# Variants of an antibody Fv against a DUF1876 protein

The target was a DUF1876 domain-containing protein from Streptomycetaceae.

Target (residues unprefixed): MPPAQATTRPRWHNLCMEHDGQLELYTAVAGQLKEAHARVRALQVPEGVRMALTRKLLVITAVAKHDLADAARRLEGFTTDLDEGRMPAEER

Starting Fv (heavy H: and light L:, each numbered sequentially): VH: QVQLVQSGAEVKKPGSSVKVSCKASGYTFKYYSIHWVRQAPGQGLEWMGEINPLIDVADYNQRFKGRVTITADESTSTAYMELSSLRSEDTAVYYCARDIIPGGTPGDIWGQGTLVTVSS VL: DIVMTQTPLSLSVTPGQPASISCRSSQSVVSSRGNNLLHWYLQKPGQSPQLLIYEASNRASGVPDRFSGSGSGTDFTLKISRVEAEDVGVYYCMQELLLPYTFGQGTKLEIK

Predicted structure:
């Protein structure tokens, strides 16, 4: 889920957890990562390819802790690659 | 009050497994990740892995890969760490520690620690 | 793995005097957004670790202002302006930039 237009803000807040829009953006990226992991588990690909895809998602997860925008861009690229059938080399 | 309460001490034989629980209270579980850190007697701290409940996938220290499984159950606000194929070198106090997301403050709250003793 | 090296490994301080602990990483621990992903912990005797400083220089909630952190990149320092008896324990630095996250070997602070 992309954030709304630059001038639009989410309406809800959690004062104990509030980081302006960052918690909301993180939650959206995390949901997309969860869906991507599920998608990778369901793919019918060699196990070495599945391991490589999973590693890419784990890198994106680590990036999301400190750079949500970069994580979102990487995840979008990851998803596009899957949609178009581009797969990484098998991992050992 | 915010706290992490871990399961009690365990004595295990080599080759067996142990599963340590870490129950969270006083905060919204899914918005914080949980780290697992161990400390052998007289030694320093060693990071084992982290789980992010929103993603429900764990990251592991590769030295433990294949032996460590970290999970979280949001319905009970509890994280778990399971270490298999135990060796005497795994004797340690195992800690869980909370980390706020995003922005990260690893270990703003720690559990009390769980002593796992591996002996024949 | 990023190696975190603390110096000294132990120090003995007269109450009321300052103390300084160094942490050096084998490579930069600065995030793509410029944050130093370096944290300091104190483990008092018989207790769990507790967070003192996060992201190099920010004091955690409830930490007295006699504790301060500084540094960037690969060189970081924890300072205690006036050591008190309750400051006894082992101090650890930790990097959170690259998996696996790693701690320094610890610095034991004692009162003499």
């Amino acid at each position: 889920m992309p954030p709304a237009q630059a001038t639009t803000r989410p309406r809800w807040h959690n004062l104990c957890m509030e980081h302006d829009g960052q918690l909301e953006l993180y939650t959206a990226v995390a949901g997309q990562l969860k869906e991507a992991h599920a998608r990778v588990r369901a793919l019918q690909v060699p196990e070495g390819v599945r391991m490589a895809l999973t590693r890419k998602l784990l890198v994106i997860t680590a990036v999301a802790k400190h750079d949500l925008a970069d994580a979102a861009r990487r995840l979008e690229g990851f998803t596009t690659d899957l949609d178009e059938g581009r797969m990484p080399a098998e991992e050992r | 009050q915010v706290q992490l309460v871990q399961s009690g001490a365990e004595v295990k034989k080599p080759g067996s497994s142990v599963k340590v629980s870490c129950k969270a209270s006083g905060y919204t579980f899914k918005y914080y990740s949980i780290h697992w850190v161990r400390q052998a007697p007289g030694q320093g701290l060693e990071w084992m892995g982290e789980i992010n409940p929103l993603i429900d996938v764990a990251d592991y220290n590769q030295r433990f890969k294949g032996r460590v499984t970290i999970t979280a159950d949001e319905s009970t606000s509890t994280a778990y760490m399971e270490l298999s194929s135990l060796r005497s070198e795994d004797t340690a106090v195992y800690y869980c520690a909370r980390d706020i997301i995003p922005g990260g403050t690893p270990g703003d709250i720690w559990g009390q620690g769980t002593l796992v003793t591996v002996s024949s | 793995d990023i190696v975190m090296t603390q110096t000294p490994l132990s120090l003995s301080v007269t109450p009321g005097q300052p103390a300084s602990i160094s942490c050096r990483s084998s490579q930069s621990v600065v995030s793509s957004r410029g944050n130093n992903l370096l944290h300091w912990y104190l483990q008092k005797p018989g207790q769990s670790p507790q967070l003192l400083i996060y992201e190099a220089s920010n004091r955690a909630s409830g930490v007295p202002d006699r504790f301060s952190g500084s540094g960037s990149g690969t060189d970081f320092t924890l300072k205690i302006s006036r050591v008190e008896a309750e400051d006894v324990g082992v101090y650890y630095c930790m990097q959170e930039l690259l998996l696996p996250y790693t701690f320094g070997q610890g610095t034991k602070l004692e009162i003499k």

All structures and binding effects described here were computed rather than measured.

## H:Y32L/L:S32L

The first mutant, H:Y32L/L:S32L, was predicted to diminish binding sharply from the starting baseline. H:Tyr32 had only grazed the target's Cys16, while L:Ser32 had made a hydrogen bond to Asp67 that a leucine side chain cannot supply. No reliable bound structure emerged, and neither edit could be singled out.

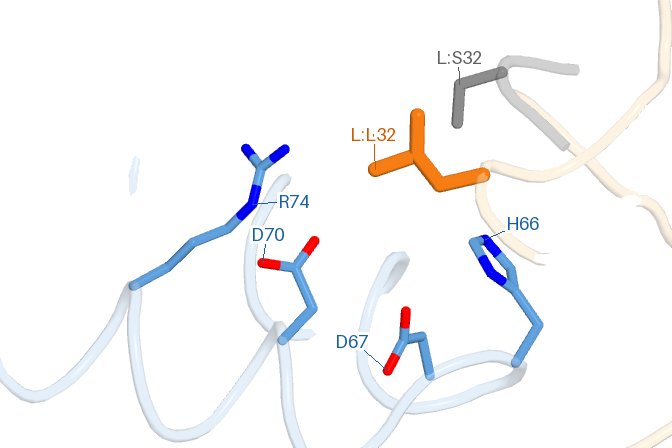
L:S32L near target His66, Asp67 and Asp70, with the old side chain gray, the new one orange and target residues blue. Each close-up shows one of several predicted models, with close polar atoms joined by dashes; the text counts only contacts that most of the models share.

## H:Y31E/H:L54K

With H:Y31E/H:L54K, computed binding went down steeply. H:Tyr31 had rested against Leu23, and H:Leu54 against Tyr26 and Ala30. The mutant could not be placed with confidence, plausibly because charged side chains suited this largely nonpolar helical surface poorly.

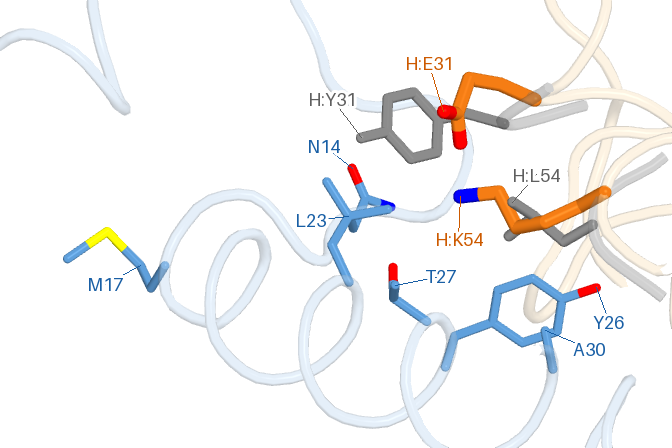
H:Y31E/H:L54K with target residues including Leu23, Tyr26 and Ala30.

## H:L54V

H:L54V was a poorer predicted binder than the baseline. Leucine had reached both Tyr26 and Ala30, whereas valine touched only Ala30. Since both side chains are hydrophobic, the loss suggested that length mattered here too.

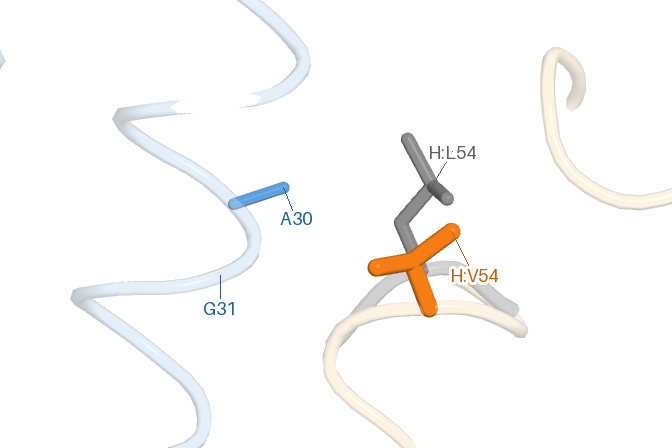
H:L54V by target Ala30 and Gly31, with the old binder superimposed on the new pose.

## L:R33Y

L:R33Y was predicted to be damaging. Tyrosine lay against Asp67, just as arginine had, so the contacts alone did not explain the drop. Removing a positive charge beside an acidic target residue may have contributed.

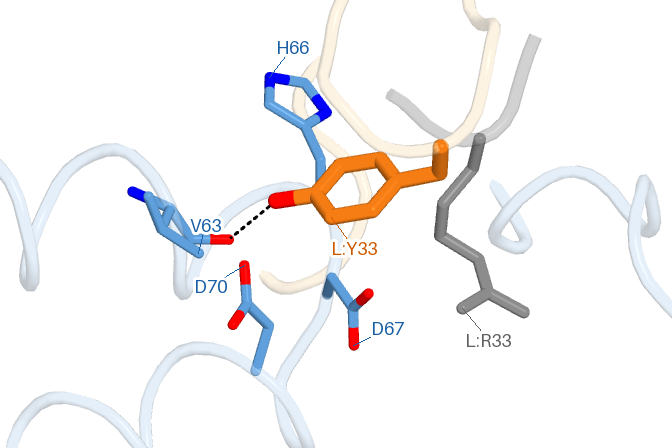
L:R33Y among target Val63, His66, Asp67 and Asp70.

## H:E50D/H:D99S

H:E50D/H:D99S left computed binding about level, and the baseline stayed. H:Asp50 kept the salt bridge to Lys65, but H:Ser99 made no lasting contact. The Fv shifted, separating L:Glu96 from Lys65, H:Ile55 from Thr61 and H:Ile101 from Tyr26. In apparent compensation, H:Asp59 formed a salt bridge with Lys65 and H:Leu54 reached Thr27.

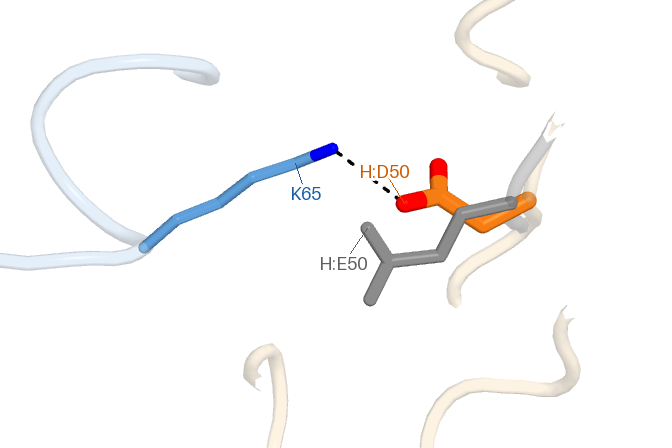
H:E50D and target Lys65, with the old binder superimposed on the new pose.

## H:Y32L/H:V57Y

H:Y32L/H:V57Y was a far poorer predicted binder. H:Tyr32 had brushed Cys16, and H:Val57 had sat against His37, where a bulky tyrosine may not have fitted. No dependable complex was available to check this, and H:Y32L could equally have been responsible.

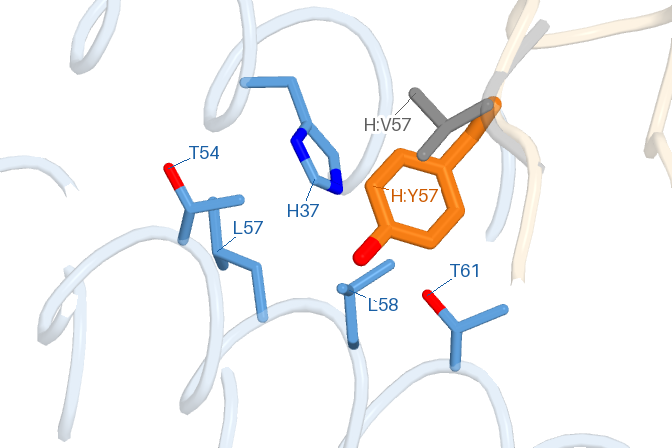
H:V57Y near target His37, Leu58 and Thr61, overlaid on the earlier design's pose.

## L:R33Y/L:Y101N

Computed binding fell a long way with L:R33Y/L:Y101N, leaving no convincing pose. In the baseline, L:Arg33 had contacted Asp67 and L:Tyr101 had just reached Lys65. The drop exceeded that of L:R33Y alone, suggesting an added cost from replacing the aromatic ring at L:101 with a small amide.

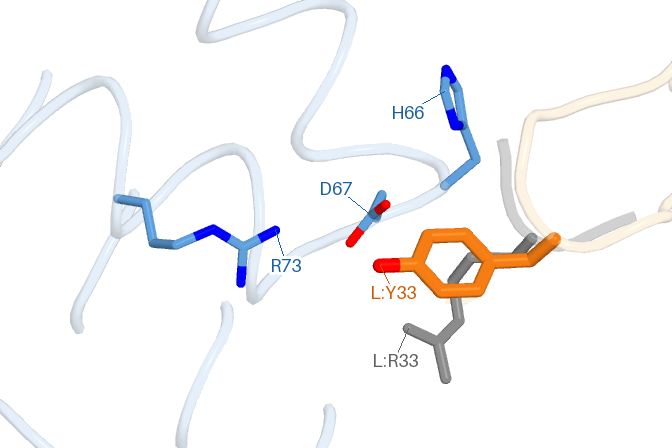
L:R33Y near target His66, Asp67 and Arg73, overlaid on the earlier design's pose.

## H:I101Y

H:I101Y was predicted to be tolerated, without a gain, and was not kept. Tyrosine preserved isoleucine's contact with Tyr26 and also reached Lys65, while H:Leu54 picked up Thr27. More contact did not translate into better predicted binding.

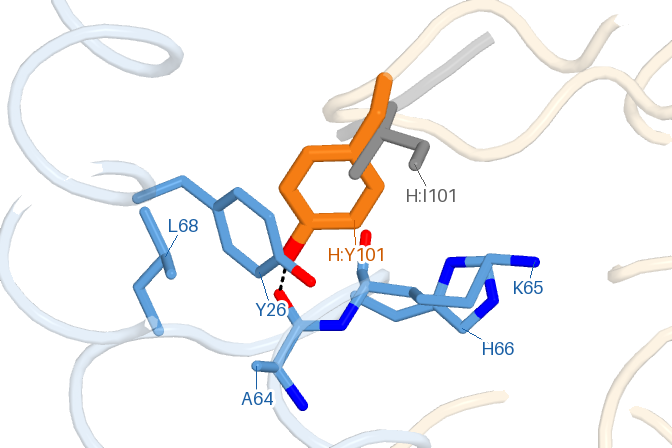
H:I101Y with target residues including Tyr26, Lys65 and Leu68.

## H:L54V/H:A58I

H:L54V/H:A58I was predicted to be severely damaging, and its bound position was uncertain. Valine alone had already given up H:Leu54's contact with Tyr26. H:Ala58 had only skimmed the target's Leu58, so the further loss might have reflected too little room for isoleucine.

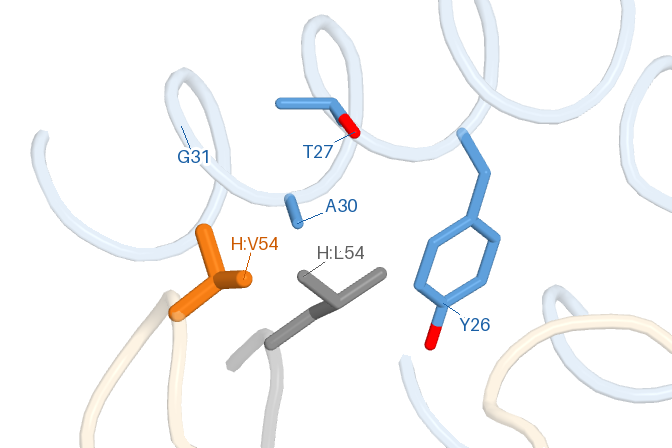
H:L54V beside target Tyr26, Thr27, Ala30 and Gly31.

## H:D56W/L:Y101W

Computed binding hardly moved with H:D56W/L:Y101W, so the baseline stood. H:Trp56 grazed Lys34 as aspartate had, L:Trp101 lost tyrosine's faint contact with Lys65, and the H:Glu50 salt bridge to Lys65 disappeared. Set beside the asparagine mutant, this hinted that aromatic bulk at L:101 mattered more than direct contact.

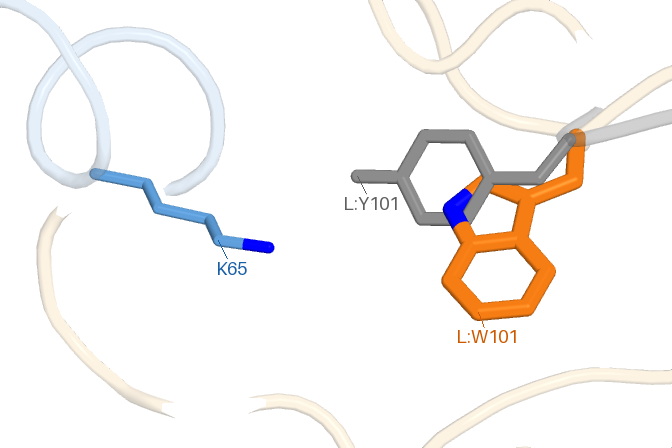
L:Y101W and target Lys65.

## H:D99H/L:E96T

H:D99H/L:E96T was predicted to be roughly neutral and was not carried forward. Both acidic residues gave up salt bridges to Lys65; histidine still leaned against that lysine, while threonine made no persistent contact. New packing of H:Pro102 against Met17 and Leu68 may have offset the losses.

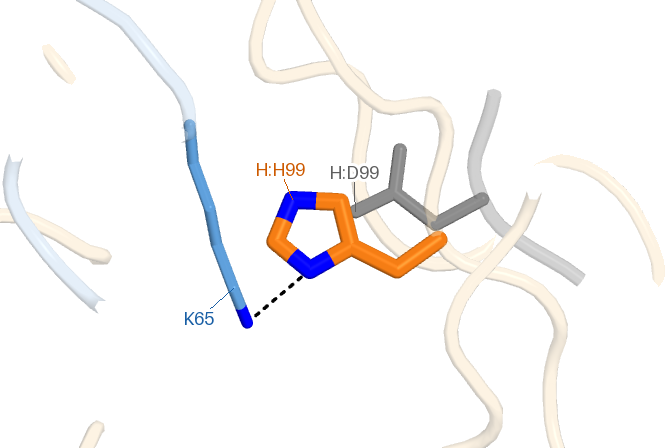
H:D99H and target Lys65.

## H:Y32L/L:L37F

H:Y32L/L:L37F was predicted to diminish binding greatly and yielded no trustworthy complex. L:Leu37 had lain against His66, where phenylalanine might have been too large. However, every mutant containing H:Y32L had fared this badly. Although never edited alone, H:Tyr32 may have supported the binder's loops in a way that its marginal contact with Cys16 did not reveal.

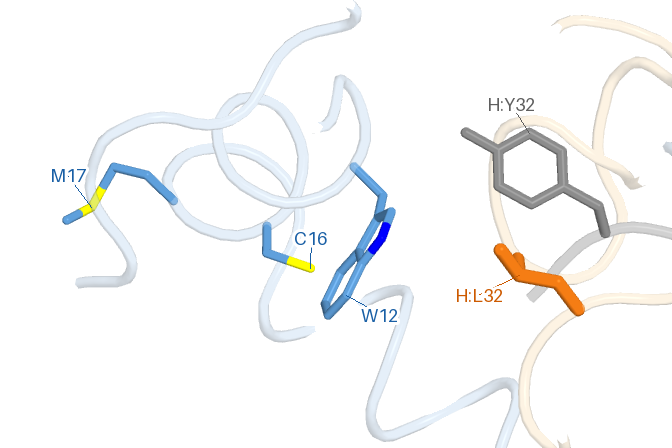
H:Y32L near target Trp12, Cys16 and Met17.

## H:I100K

H:I100K was predicted to boost binding and became the new baseline. Neither isoleucine nor lysine at this CDR-H3 position held a stable contact with the target. The gain belonged to this edit, but the contacts did not explain it.

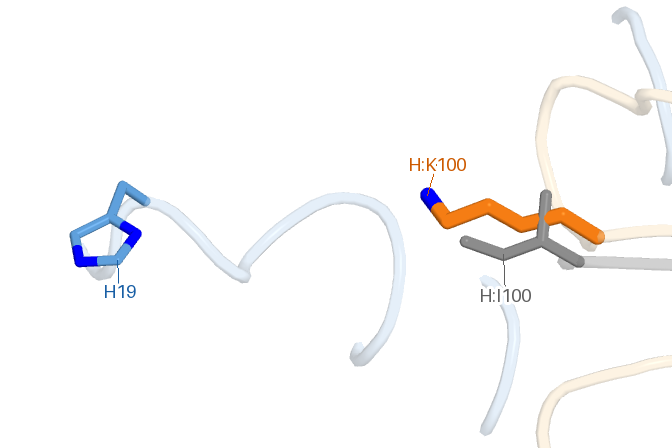
H:I100K and target His19.

## H:D59K/H:P102G

Against the new baseline, H:D59K/H:P102G was a much poorer predicted binder, with no well-defined pose. H:Asp59 had touched Leu58, and H:Pro102 had fitted against Gln22 and Tyr26. Either the charge reversal or the exchange of a rigid proline ring for flexible glycine could have unsettled the interface.

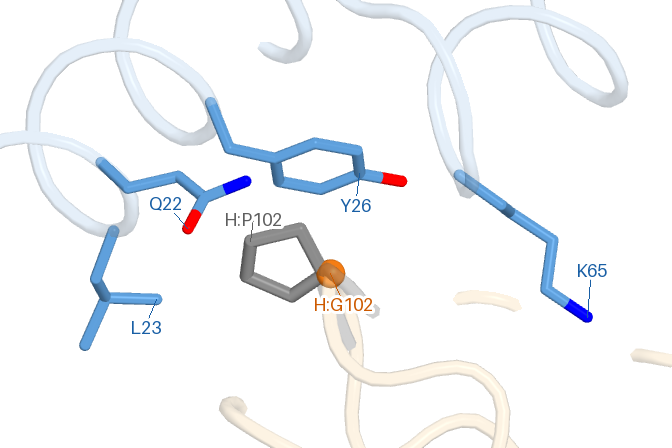
H:P102G near target Gln22, Leu23, Tyr26 and Lys65, overlaid on the earlier design's pose.

## H:D99K/H:G103R

H:D99K/H:G103R sent computed binding far down. H:Asp99's salt bridge and H:Gly103's backbone-to-backbone hydrogen bond, both with Lys65, vanished, and neither replacement engaged the target steadily. L:Tyr101 gained a hydrogen bond to Lys65, but H:Asp59 left Leu58, H:Ile101 left Lys65, and L:Glu96 lost its hydrogen bond to His66.

Mutants with serine or histidine at H:99 had been tolerated, so charge repulsion or the loss of glycine seemed a likelier cause than the missing salt bridge alone.

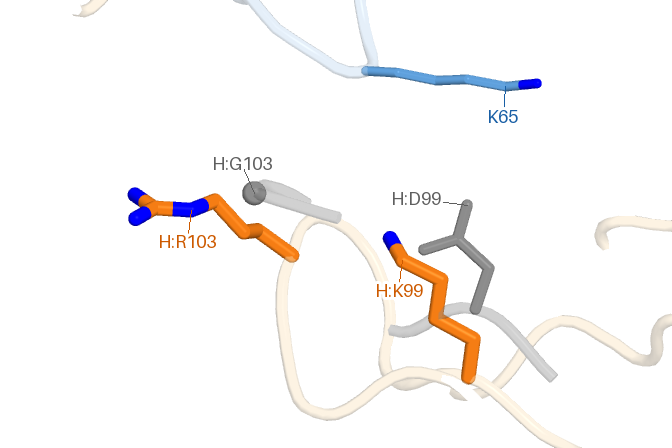
H:D99K/H:G103R and target Lys65.

## L:L37I/L:L99P

L:L37I/L:L99P was predicted to be advantageous, and both edits joined H:I100K in the baseline. L:Ile37 sat against His66 and L:Pro99 against Ala62, as the leucines had. Meanwhile, the hydrogen bond between L:Glu96 and His66 gave way to one involving the backbone. The more constrained residues may have refined the loops' fit, though neither edit was tested separately.

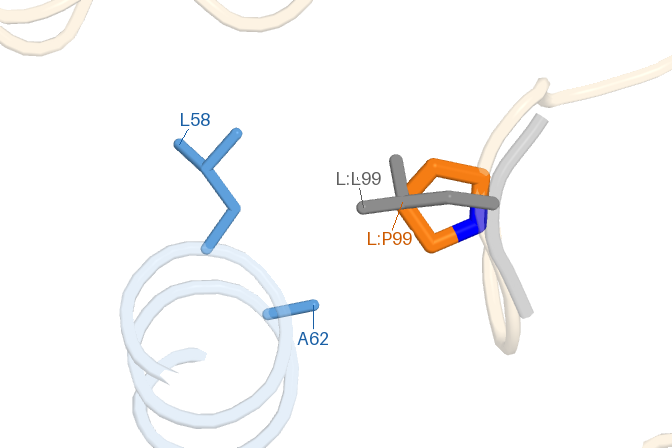
L:L99P beside target Leu58 and Ala62.

## H:S33A/H:P53I

With H:S33A/H:P53I, computed binding went up, and both edits were kept. H:Ser33 had lightly touched Lys65, whereas alanine had no consistent target contact, nor did either residue at H:53. Nearby, H:Ile55 gained packing against Lys34 and H:Val57 against Leu58, suggesting that one or both edits acted indirectly by adjusting CDR-H2.

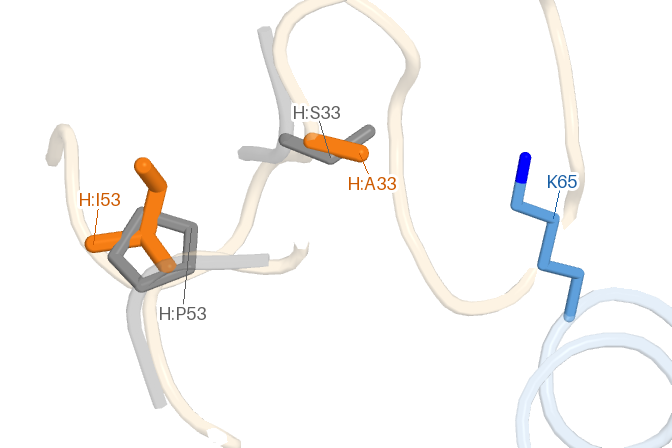
H:S33A/H:P53I and target Lys65.

## H:S33A/H:P53I/H:I100K/L:L37I/L:L99P

The best design combined H:S33A/H:P53I/H:I100K/L:L37I/L:L99P. It was a far better predicted binder than the start, and its interface was modelled with confidence.

Final Fv: VH: QVQLVQSGAEVKKPGSSVKVSCKASGYTFKYYAIHWVRQAPGQGLEWMGEINILIDVADYNQRFKGRVTITADESTSTAYMELSSLRSEDTAVYYCARDKIPGGTPGDIWGQGTLVTVSS VL: DIVMTQTPLSLSVTPGQPASISCRSSQSVVSSRGNNILHWYLQKPGQSPQLLIYEASNRASGVPDRFSGSGSGTDFTLKISRVEAEDVGVYYCMQELLPPYTFGQGTKLEIK

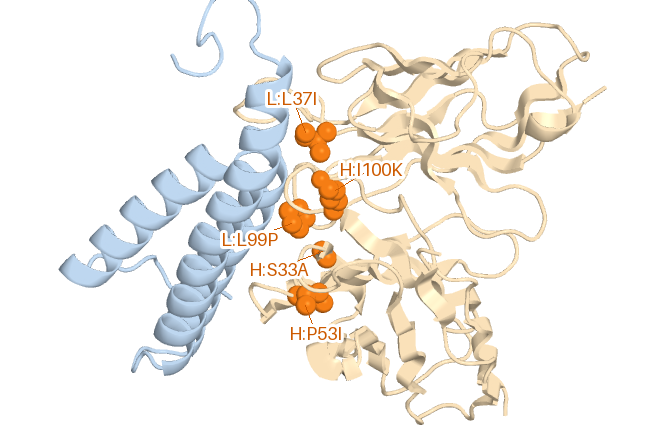
The whole final complex, with the target pale blue, the binder pale orange and side chains that differ from the start as orange spheres.

On the target's helical surface from Gln22 to His37, the predictions favored hydrophobic side chains: H:Tyr31, H:Leu54, H:Ile55, H:Val57, H:Ile101 and H:Pro102, with H:Asn52 hydrogen-bonding to Tyr26. Leucine served better than valine at H:54, while H:101 accepted either isoleucine or tyrosine.

Around Lys65, they favored an acidic setting, supplied by H:Glu50, H:Asp99 and L:Glu96 and supported by hydrogen bonds from L:Tyr101 and the H:Gly103 backbone. Individual salt bridges appeared dispensable while an acidic partner remained. H:Asp59 made a separate salt bridge to Arg55. In the light chain, the preferred arrangement put polar L:Ser32 by Asp67 and Asp70, basic L:Arg33 by Asp67, and compact L:Ile37 and L:Pro99 against His66 and Ala62. Residues without steady target contact counted too, with lysine favored at H:100 and the pair H:Ala33 and H:Ile53 favored together.

The predictions argued against valine at H:54 and tyrosine at L:33. Less certainly, because the evidence came from paired edits, they favored keeping H:Tyr32, H:Ala58, H:Pro102, H:Gly103 and an aromatic residue at L:101, and avoiding both charges on the nonpolar patch and positive side chains facing Lys65.